Client: The target is the Major paralogous domain-containing protein from Fibrobacter, possibly just one domain of it.

Target sequence: MKMYQMLFGIAALGVSCFNAACSFDDSSSSAVKPDYTVYEGTLVDERDGQVYKTVTIVDKYDDSVTWMAENLNFEPKIGKSFCHECEKYGRLYTWAAAVDSAAEFSDEAKGFGFHNFMLSGYIELEGHVRGVCPEGWRLIDYNDFDWFRMLTKSGDPVNYAVKMMKSATDWNGIDEFGLNILPAGYHYEGTYYATPSAEPEHVVEWREGGEAAYFWTSNDHGNADGAFAEYFAPENYDPVFPDVQKSKVLTKFYGLSVRCIKR

Starting nanobody, numbered sequentially along the chain: QVQLQESGGGLEQPGGSLRLSCATSGVSVSSVNMGWYRQAPGKQRELVATFFINGYTDYADFVEGRFTISRDNAKNTVYLQMNGLRPEDTAVYYCHAEGADRSAETAVEYWGQGTQVTVSS

Computed backbone of the complex, before any changes:
Amino acid sequence: MKMYQMLFGIAALGVSCFNAACSFDDSSSSAVKPDYTVYEGTLVDERDGQVYKTVTIVDKYDDSVTWMAENLNFEPKIGKSFCHECEKYGRLYTWAAAVDSAAEFSDEAKGFGFHNFMLSGYIELEGHVRGVCPEGWRLIDYNDFDWFRMLTKSGDPVNYAVKMMKSATDWNGIDEFGLNILPAGYHYEGTYYATPSAEPEHVVEWREGGEAAYFWTSNDHGNADGAFAEYFAPENYDPVFPDVQKSKVLTKFYGLSVRCIKR
Amino acid sequence: QVQLQESGGGLEQPGGSLRLSCATSGVSVSSVNMGWYRQAPGKQRELVATFFINGYTDYADFVEGRFTISRDNAKNTVYLQMNGLRPEDTAVYYCHAEGADRSAETAVEYWGQGTQVTVSS
């Protein structure tokens, strides 16, 4: 039974239920407040006219967050980004592009790309930033996915929130929140030494496409070469624990996915 | 010039143990992500384990708790302790380092020559 059909039980009291919410009958049983409600929406990125699906999750305490339900696919003019099936997976961004160190869109992360190490020592980017996100939205931090773990119930399988975040049709998830996390992999570009005596080779590769997901966060590592990413591991990554998701420190020059949120 | 030199491979029986070493020069093992890959005949090279700059470690699923990667900064060396060896662990094992080339603003990867591990069937 769809949640919309629960609305009519309360109409005489002037109470409305949301599309994804609500208890039912007011006369014979207690209303049961759901642990969370999901509302679908859209976002138009005014910079390029691209339209993204969104989801707004409201918990039982009326705290809410709105997430893009697709990876960002905006191509900045200055920051580096890469396309590997980007109509499906979105673009992959270097960390400097993700946080907008060039200050194309805001001053919040100006100069916090690779070079901030050389100018002022180990100064870390602090706090939330808009980054490459549409106006009014921000780049995730390494705690933002953890919020979904608080939406599971006692007795749910280990890492069940991760399975609930992942695509059902294009990965191994159930897509319960409508987030549709996709295994976009990452972009590698760099110098490759095949053996100690080999001549260096410049290499450009799309790695782990269809297998894993990586998202840049606004969390600087304090080592100028690395920043924190949120990692959704391949199927069968861990023989004991399914659906592994964790933070990793990765080289700032990797191209990773971007997801944006609005609070 | 960066050099990664593996050692410690050899022939072992099922259930046995080996310790691989990757002696590193030209870069500090504490300044790059260090890892082990393996390649069996006719197969693609696959990740075995990574020791990240920040001390975090990752393992491939097939490791199943049998291998441990470790880093000794004083000796500039990374190890792979391999326990509970199986015939399917037979492969050439490669040391790998991955970091940043700040002047090129790109990543950089280095590979060793490899060391053979053979587990009898």
């Amino acid at each position: 039974m769809k949640m919309y059909q629960m609305l009519f039980g309360i109409a005489a009291l002037g109470v409305s239920c949301f599309n994804a919410a609500c208890s039912f009958d007011d006369s014979s049983s207690s209303a049961v407040k759901p642990d969370y409600t999901v509302y679908e929406g859209t976002l138009v990125d005014e910079r390029d006219g691209q339209v993204y699906k969104t989801v707004t999750i409201v918990d039982k305490y009326d705290d809410s967050v709105t997430w893009m339900a697709e990876n960002l696919n905006f191509e900045p003019k200055i920051g580096k980004s890469f396309c590997h099936e980007c109509e499906k997976y979105g673009r992959l961004y270097t960390w400097a592009a993700a946080v907008d160190s060039a200050a194309e869109f805001s001053d919040e992360a100006k100069g916090f790309g690779f070079h901030n190490f050389m100018l002022s020592g180990y100064i870390e980017l602090e706090g939330h930033v808009r980054g490459v996100c549409p106006e009014g939205w921000r780049l995730i931090d390494y705690n933002d996915f953890d919020w979904f773990r608080m939406l599971t119930k006692s007795g749910d399988p280990v890492n069940y929130a991760v399975k609930m975040m992942k695509s059902a049709t294009d990965w191994n998830g159930i897509d319960e929140f409508g987030l549709n996390i996709l295994p976009a992999g990452y972009h590698y570009e760099g110098t490759y030494y095949a053996t100690p005596s080999a001549e260096p080779e410049h290499v450009v590769e799309w790695r782990e496409g269809g297998e894993a997901a990586y998202f840049w966060t606004s969390n600087d590592h304090g080592n100028a070469d690395g920043a924190f990413a949120e990692y959704f591991a391949p199927e069968n990554y861990d023989p004991v624990f399914p659906d592994v998701q964790k933070s990793k420190v990765l080289t700032k020059f990797y191209g990773l996915s971007v997801r944006c949120i609005k609070r | 010039q960066v050099q990664l030199q593996e050692s410690g491979g050899g022939l072992e029986q099922p259930g046995g143990s080996l310790r691989l070493s990757c002696a590193t020069s030209g870069v500090s093992v504490s300044s790059v992500n260090m890892g082990w890959y393996r390649q069996a005949p006719g197969k693609q090279r696959e990740l075995v384990a990574t020791f990240f700059i920040n001390g975090y470690t990752d393992y491939a699923d097939f490791v199943e708790g049998r291998f441990t990667i470790s880093r000794d900064n004083a000796k500039n060396t990374v190890y792979l302790q391999m326990n509970g060896l199986r015939p399917e662990d037979t492969a050439v094992y490669y040391c790998h380092a991955e970091g940043a080339d700040r002047s090129a603003e790109t990543a950089v990867e280095y590979w060793g020559q490899g060391t053979q591990v053979t587990v009898s069937s």

Consultant: The structures and effects I describe are a structural model's predictions, plausible but untested by experiment.

Client: What does Glu98Val/Arg102Leu do to the nanobody?

Consultant: Both sit in CDR3. Glu98 hydrogen-bonds to the target's Tyr254, while Arg102 lies against Phe117 and forms a salt bridge with Asp225. The design is expected to be a weaker binder than the starting baseline. It has no reliable placement, perhaps because hydrophobic side chains cannot supply those polar bonds.

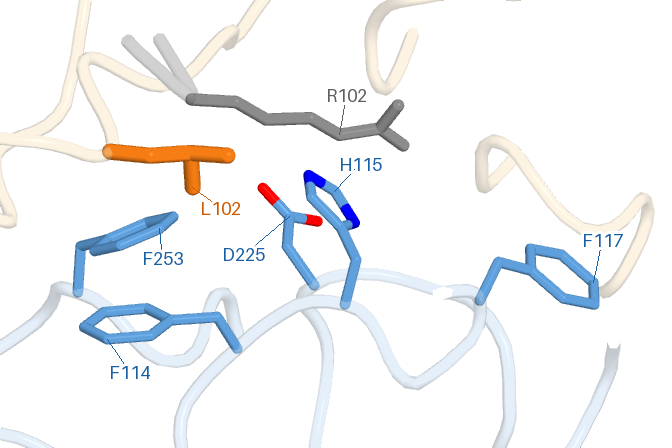
Arg102Leu near the target's Phe117 and Asp225, with the old side chain gray, the new one orange and target residues blue. These views use one predicted model apiece and draw its polar contacts as dashes; the text counts only contacts that most of the models share.

Client: And Glu98Gln/Arg102Tyr?

Consultant: These replace the same partners of Tyr254 and Asp225 with uncharged hydrogen-bonding groups. Computed binding goes down, and the pose is uncertain. Polarity alone may be insufficient, though either substitution could be responsible.

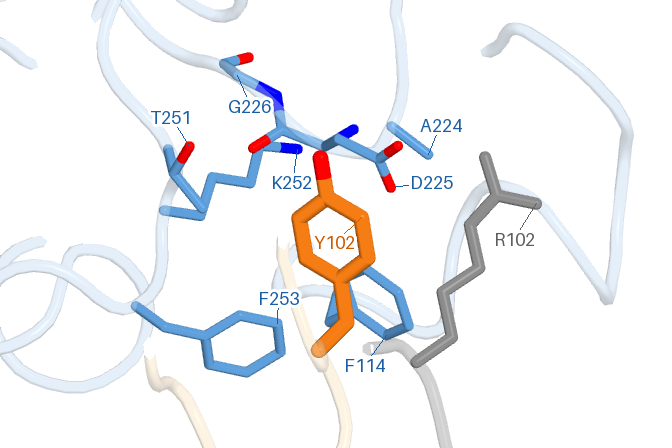
Arg102Tyr laid onto the baseline's pose, near the target's Phe114, Asp225 and Phe253.

Client: What about Arg102Leu/Glu109Met?

Consultant: Besides Arg102, this changes CDR3's Glu109, which pairs with the target's Arg207, rests on Tyr188 and Tyr192, and makes backbone hydrogen bonds with Thr191 and Tyr193. The design is less likely to bind, by the model, and finds no settled position. Neither replacement can form a salt bridge, which probably matters.

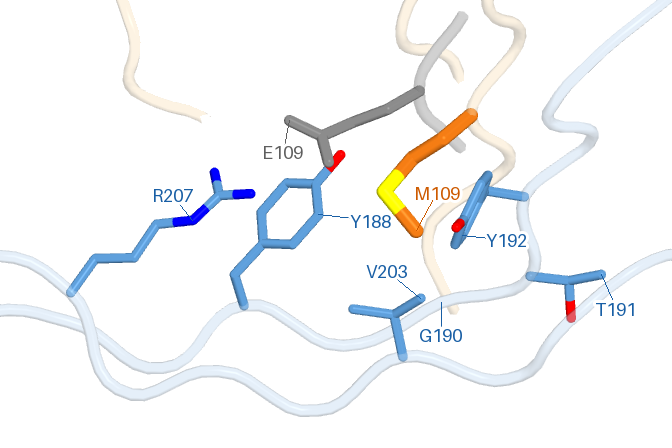
Glu109Met beside the target's Tyr188, Tyr192 and Arg207.

Client: How does Asn33Gly/Ala100Val fare?

Consultant: Asn33 in CDR1 grazes the target's Val249 and Thr251, and Ala100 in CDR3 nestles against Asp225 and Phe253. The pair is predicted to diminish binding, with no dependable pose. Branched valine might crowd that spot, or glycine might loosen CDR1.

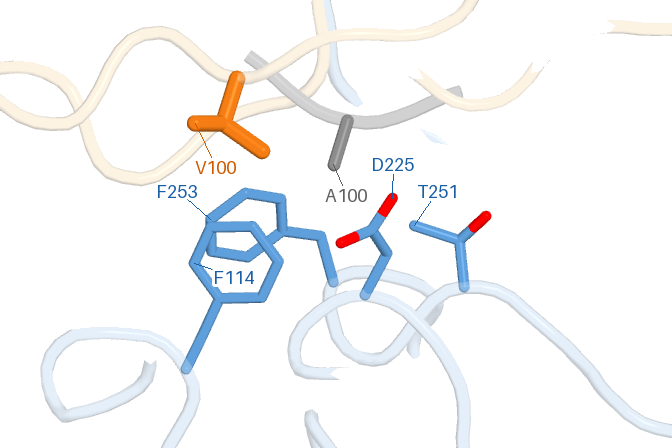
Ala100Val near the target's Asp225, Thr251 and Phe253.

Client: What happens with Tyr59Phe/Arg102Lys?

Consultant: Tyr59 in CDR2 only brushes the target's Tyr237, while Arg102 holds Asp225. This design is predicted to bind more weakly, and its placement is unclear. Lysine keeps the charge, so arginine's broad, flat guanidinium group may matter, although the missing Tyr59 hydroxyl could also contribute.

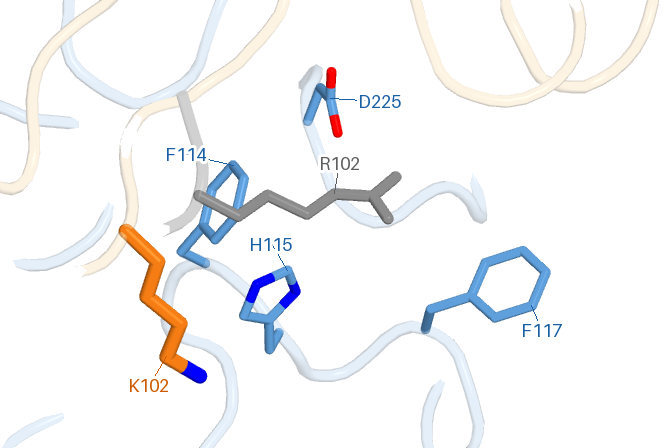
Arg102Lys near the target's Phe117 and Asp225.

Client: And Gly99Ser/Ala100Arg?

Consultant: Gly99 in CDR3 skims the target's Thr251, and Ala100 meets Asp225 and Phe253. Computed binding falls, and no convincing complex emerges. Arginine could in principle pair with Asp225, but this stretch may lack room for larger residues.

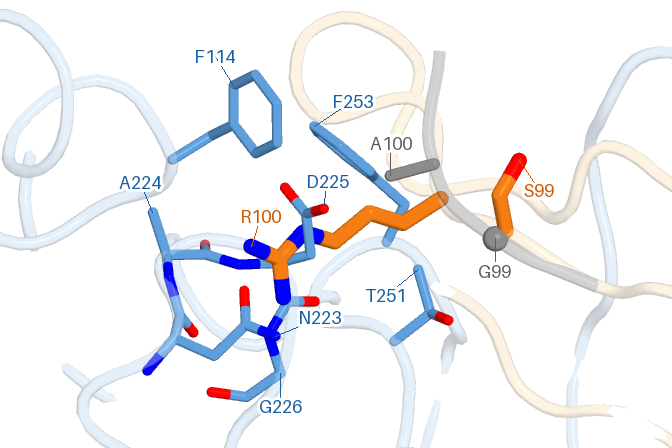
Gly99Ser/Ala100Arg laid onto the baseline's pose, near the target's Asp225, Thr251 and Phe253.

Client: What does Val32Tyr do?

Consultant: Val32 in CDR1 makes no lasting contact with the target. The substitution is predicted to boost binding, and this design becomes the baseline. Tyr32 makes no lasting contact either, so the contacts don't explain the gain. It might help shape the nanobody's own loops.

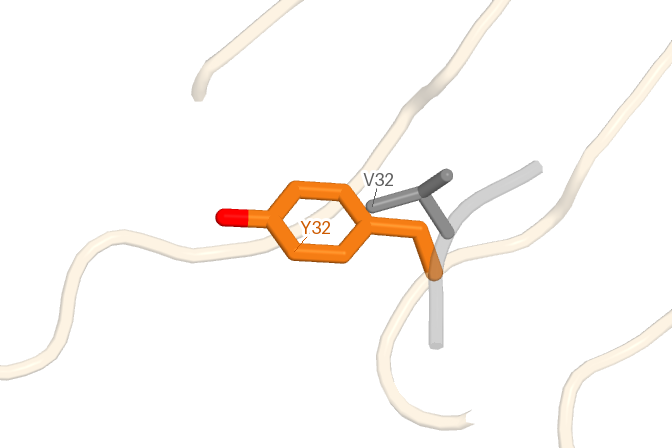
Val32Tyr, with no target residue close enough to be drawn.

Client: On that baseline, what about Phe52Tyr/Glu98Pro?

Consultant: Phe52 in CDR2 lightly touches the target's Val249 here, and Glu98 bonds to Tyr254. The design is expected to be a weaker binder. Tyr52 hydrogen-bonds to Lys248, and the nanobody's Asp58 gains a salt bridge to that lysine, but Pro98 hardly reaches Tyr254. Losing that bond, or constraining the CDR3 backbone, plausibly outweighs the gains.

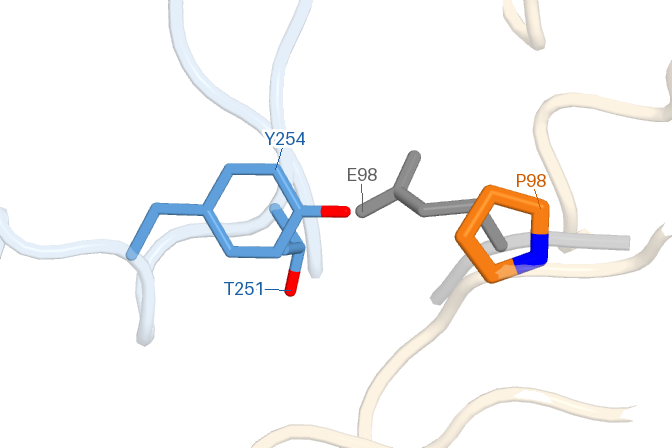
Glu98Pro near the target's Thr251 and Tyr254.

Client: And Gly99Asp/Tyr110Arg?

Consultant: Gly99 passes close to the target's Thr251, and Tyr110 in CDR3 leans on Tyr193. The design is much less likely to bind, by the model, and has no trustworthy pose. Aspartate may be too bulky or too near the target's acidic Asp225, while arginine gives up a contact between aromatic rings.

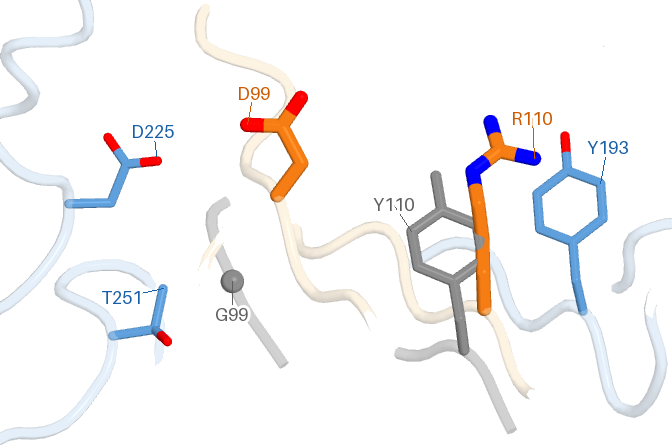
Gly99Asp/Tyr110Arg near the target's Tyr193, Asp225 and Thr251.

Client: What comes of Ser31Asp/Glu105Arg?

Consultant: Ser31 in CDR1 has no regular target partner, and Glu105 in CDR3 rests on the target's Phe253. Computed binding goes up, and both substitutions join Tyr32 in the baseline. Arg105 keeps the Phe253 contact, and Asp31 grazes Asn223 and Ala224. Elsewhere, the nanobody's Asp58 pairs with Lys248, its Asp61 moves away from the like-charged Asp238, and its Asn54 leaves His221. A cation may suit an aromatic face better than a carboxylate does, but neither substitution can take sole credit.

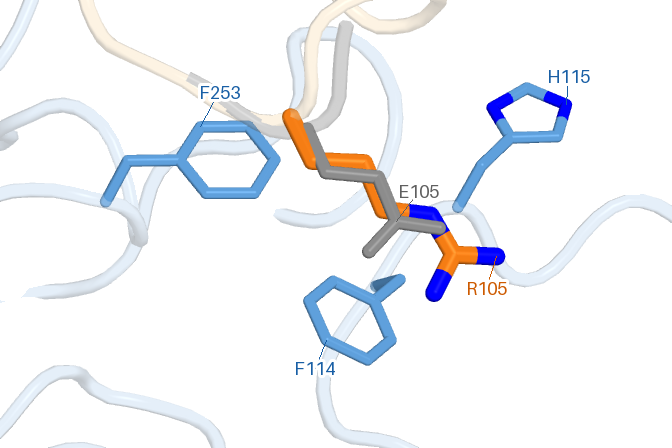
Glu105Arg near the target's Phe114, His115 and Phe253.

Client: How about Tyr56Phe/Val108Ala?

Consultant: Tyr56 in CDR2 just reaches the target's Ser247, and Val108 in CDR3 sits against Thr191 and Tyr193. The design is predicted to bind more weakly. Phe56 settles onto Ser247, but Ala108 only skims Tyr188 and Thr191. The nanobody also loses Asp58's bridge to Lys248 and Gln113's contact with Thr195. Alanine probably leaves the strand's surface poorly covered.

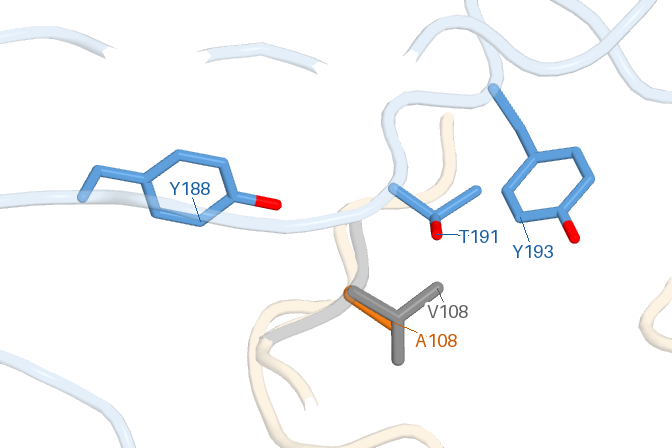
Val108Ala near the target's Tyr188, Thr191 and Tyr193.

Client: And Asn54Phe/Asp58Gln?

Consultant: In CDR2, Asn54 touches the target's Val249, while Asp58 bridges to Lys246 and Lys248 and hydrogen-bonds to Tyr237. These substitutions are predicted to diminish binding. Phe54 adds contact with His221, but Gln58 keeps only a hydrogen bond to Lys248, and the nanobody's Gln113 again leaves Thr195. The extra packing seems a poor exchange for a negative charge beside the lysines.

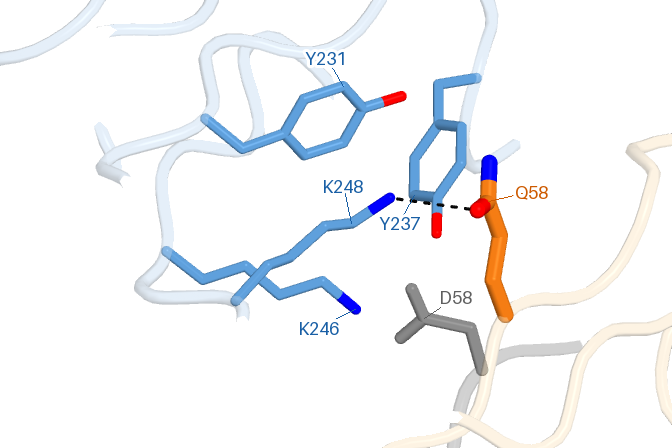
Asp58Gln near the target's Tyr237, Lys246 and Lys248.

Client: What about Gly99Ala/Asp101Thr?

Consultant: These CDR3 residues make only glancing contacts, Gly99 with the target's Thr251 and Asp101 with Phe253. Computed binding drops sharply, and the pose is unresolved. Such light contacts don't explain it. Glycine allows unusual backbone angles and aspartate often stabilizes turns, so the loop's shape may depend on them.

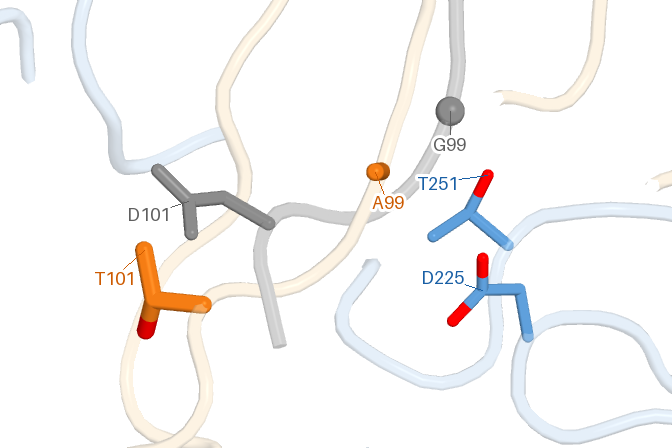
Gly99Ala/Asp101Thr near the target's Asp225 and Thr251.

Client: And Phe52Val/Asp101Pro?

Consultant: Phe52 now lies along the target's Lys248, and Asp101 brushes Phe253. The design is expected to be a weaker binder. The nanobody shifts, putting Val52 on Val249 and leaving Pro101 without a steady partner. Its Tyr56, Tyr59 and Asp61 find new contacts, but Ile53 and Asn54 leave Val249, and Asp58 loses its bridge to Lys248. The missing ring may unseat CDR2, or proline may reshape CDR3.

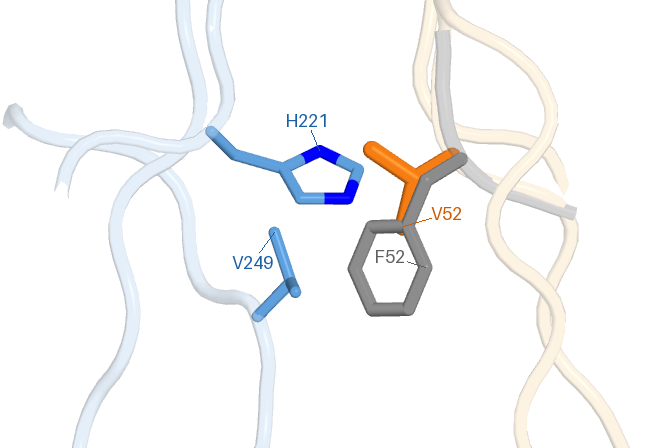
Phe52Val near the target's His221 and Val249, with the old binder laid onto the new pose.

Client: What does Arg102Gly/Tyr110Val do?

Consultant: In this baseline, Arg102 touches the target's His115 and bridges to Asp225, while Tyr110 rests on Tyr193. The design is predicted to bind far more weakly. Val110 still meets Tyr193, but Gly102 merely grazes Phe114, His115 and Asp225. The nanobody also loses Ala107's backbone bond to Glu189, Val108's contact with Thr191 and Asp58's bridge to Lys248. Removing the arginine anchor may loosen the wider interface, with valine possibly contributing.

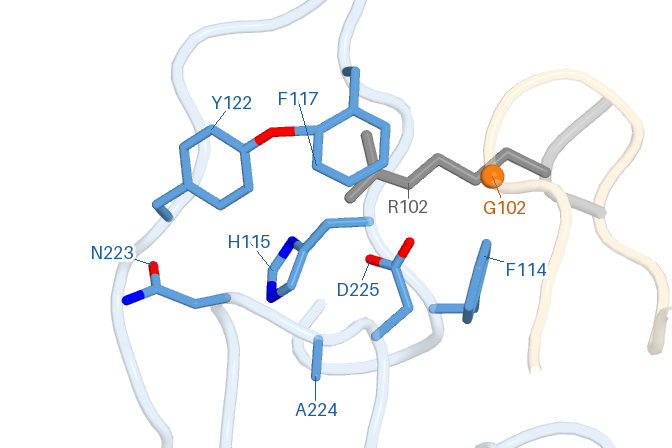
Arg102Gly near the target's Phe114, His115 and Asp225.

Client: How does Phe52Tyr/Asn54Asp fare?

Consultant: Phe52 contacts the target's Lys248, and Asn54 contacts Val249. This design is expected to be a stronger binder and becomes the baseline. Tyr52 keeps the packing and adds a hydrogen bond to Lys248, while Asp54 touches His221 as well as Val249. The hydroxyl probably helps, and more negative charge may suit this lysine-bearing patch. Tyr52 makes the same bond alongside Pro98, which suggests proline is the liability in that design, though tyrosine never appears as a lone substitution.

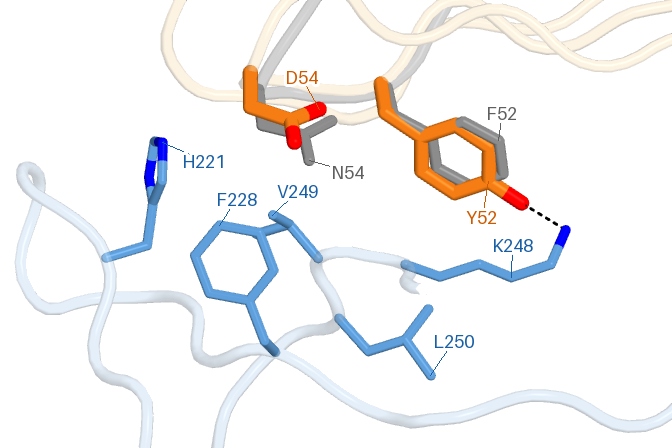
Phe52Tyr/Asn54Asp near the target's His221, Lys248 and Val249.

Client: And Asp101Gly/Arg105Glu?

Consultant: Asp101 lightly touches the target's Phe253, and Arg105 lies against Phe114 and Phe253. The pair is predicted to diminish binding greatly, leaving no credible pose. Glutamate may suit those rings less well, but the starting nanobody docks with Glu105, so a loop loosened by Gly101 may share the blame.

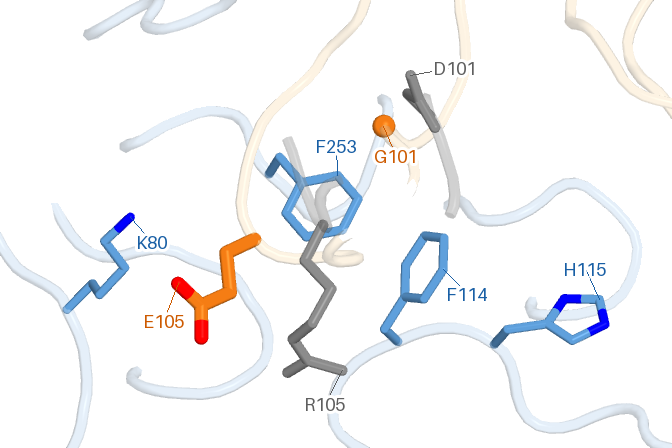
Asp101Gly/Arg105Glu near the target's Phe114, His115 and Phe253.

Client: Which design is best overall?

Consultant: The one carrying Ser31Asp/Val32Tyr/Phe52Tyr/Asn54Asp/Glu105Arg. It is predicted to bind much more tightly than the starting nanobody, with moderate confidence in the interface.

Its sequence is: QVQLQESGGGLEQPGGSLRLSCATSGVSVSDYNMGWYRQAPGKQRELVATFYIDGYTDYADFVEGRFTISRDNAKNTVYLQMNGLRPEDTAVYYCHAEGADRSARTAVEYWGQGTQVTVSS

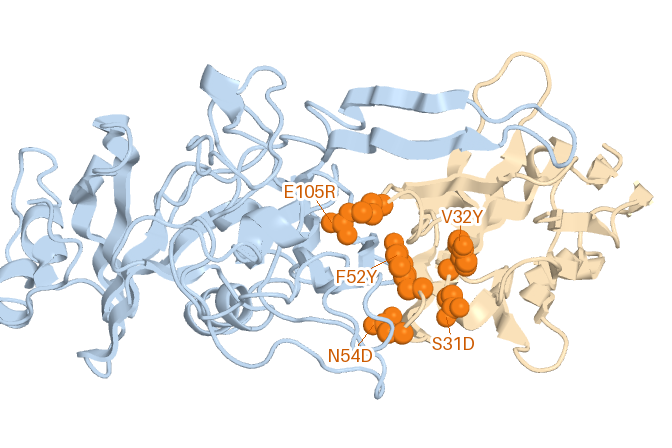
The final complex, with the target pale blue, the binder pale orange and side chains that differ from the start as orange spheres.

Client: So what does this target want from a binder?

Consultant: The predictions favor an extended segment, nanobody residues 107 to 111, whose backbone hydrogen-bonds along the target's Thr191 to Tyr193. Its side chains supply hydrophobic bulk at Val108, a negative charge at Glu109 for the target's Arg207, and rings at Tyr110 and framework Trp111 against Tyr193 and Tyr192, respectively.

Earlier in CDR3, they favor Glu98 bonding to the target's Tyr254, small residues at 99 and 100, aspartate at 101, Arg102 paired with Asp225, and Arg105 against Phe114 and Phe253. In CDR2, they favor Tyr52 bonding to Lys248, Asp54 beside His221 and Val249, and acidic Asp58 facing Lys246 and Lys248. Tyr32 is favored too, for reasons the contacts don't show.

They argue against removing the salt bridges, replacing Arg102 even with lysine, enlarging residues 99 and 100, or shrinking Val108 or the ring at 52. Most substitutions come in pairs, so these preferences for individual positions remain inferences.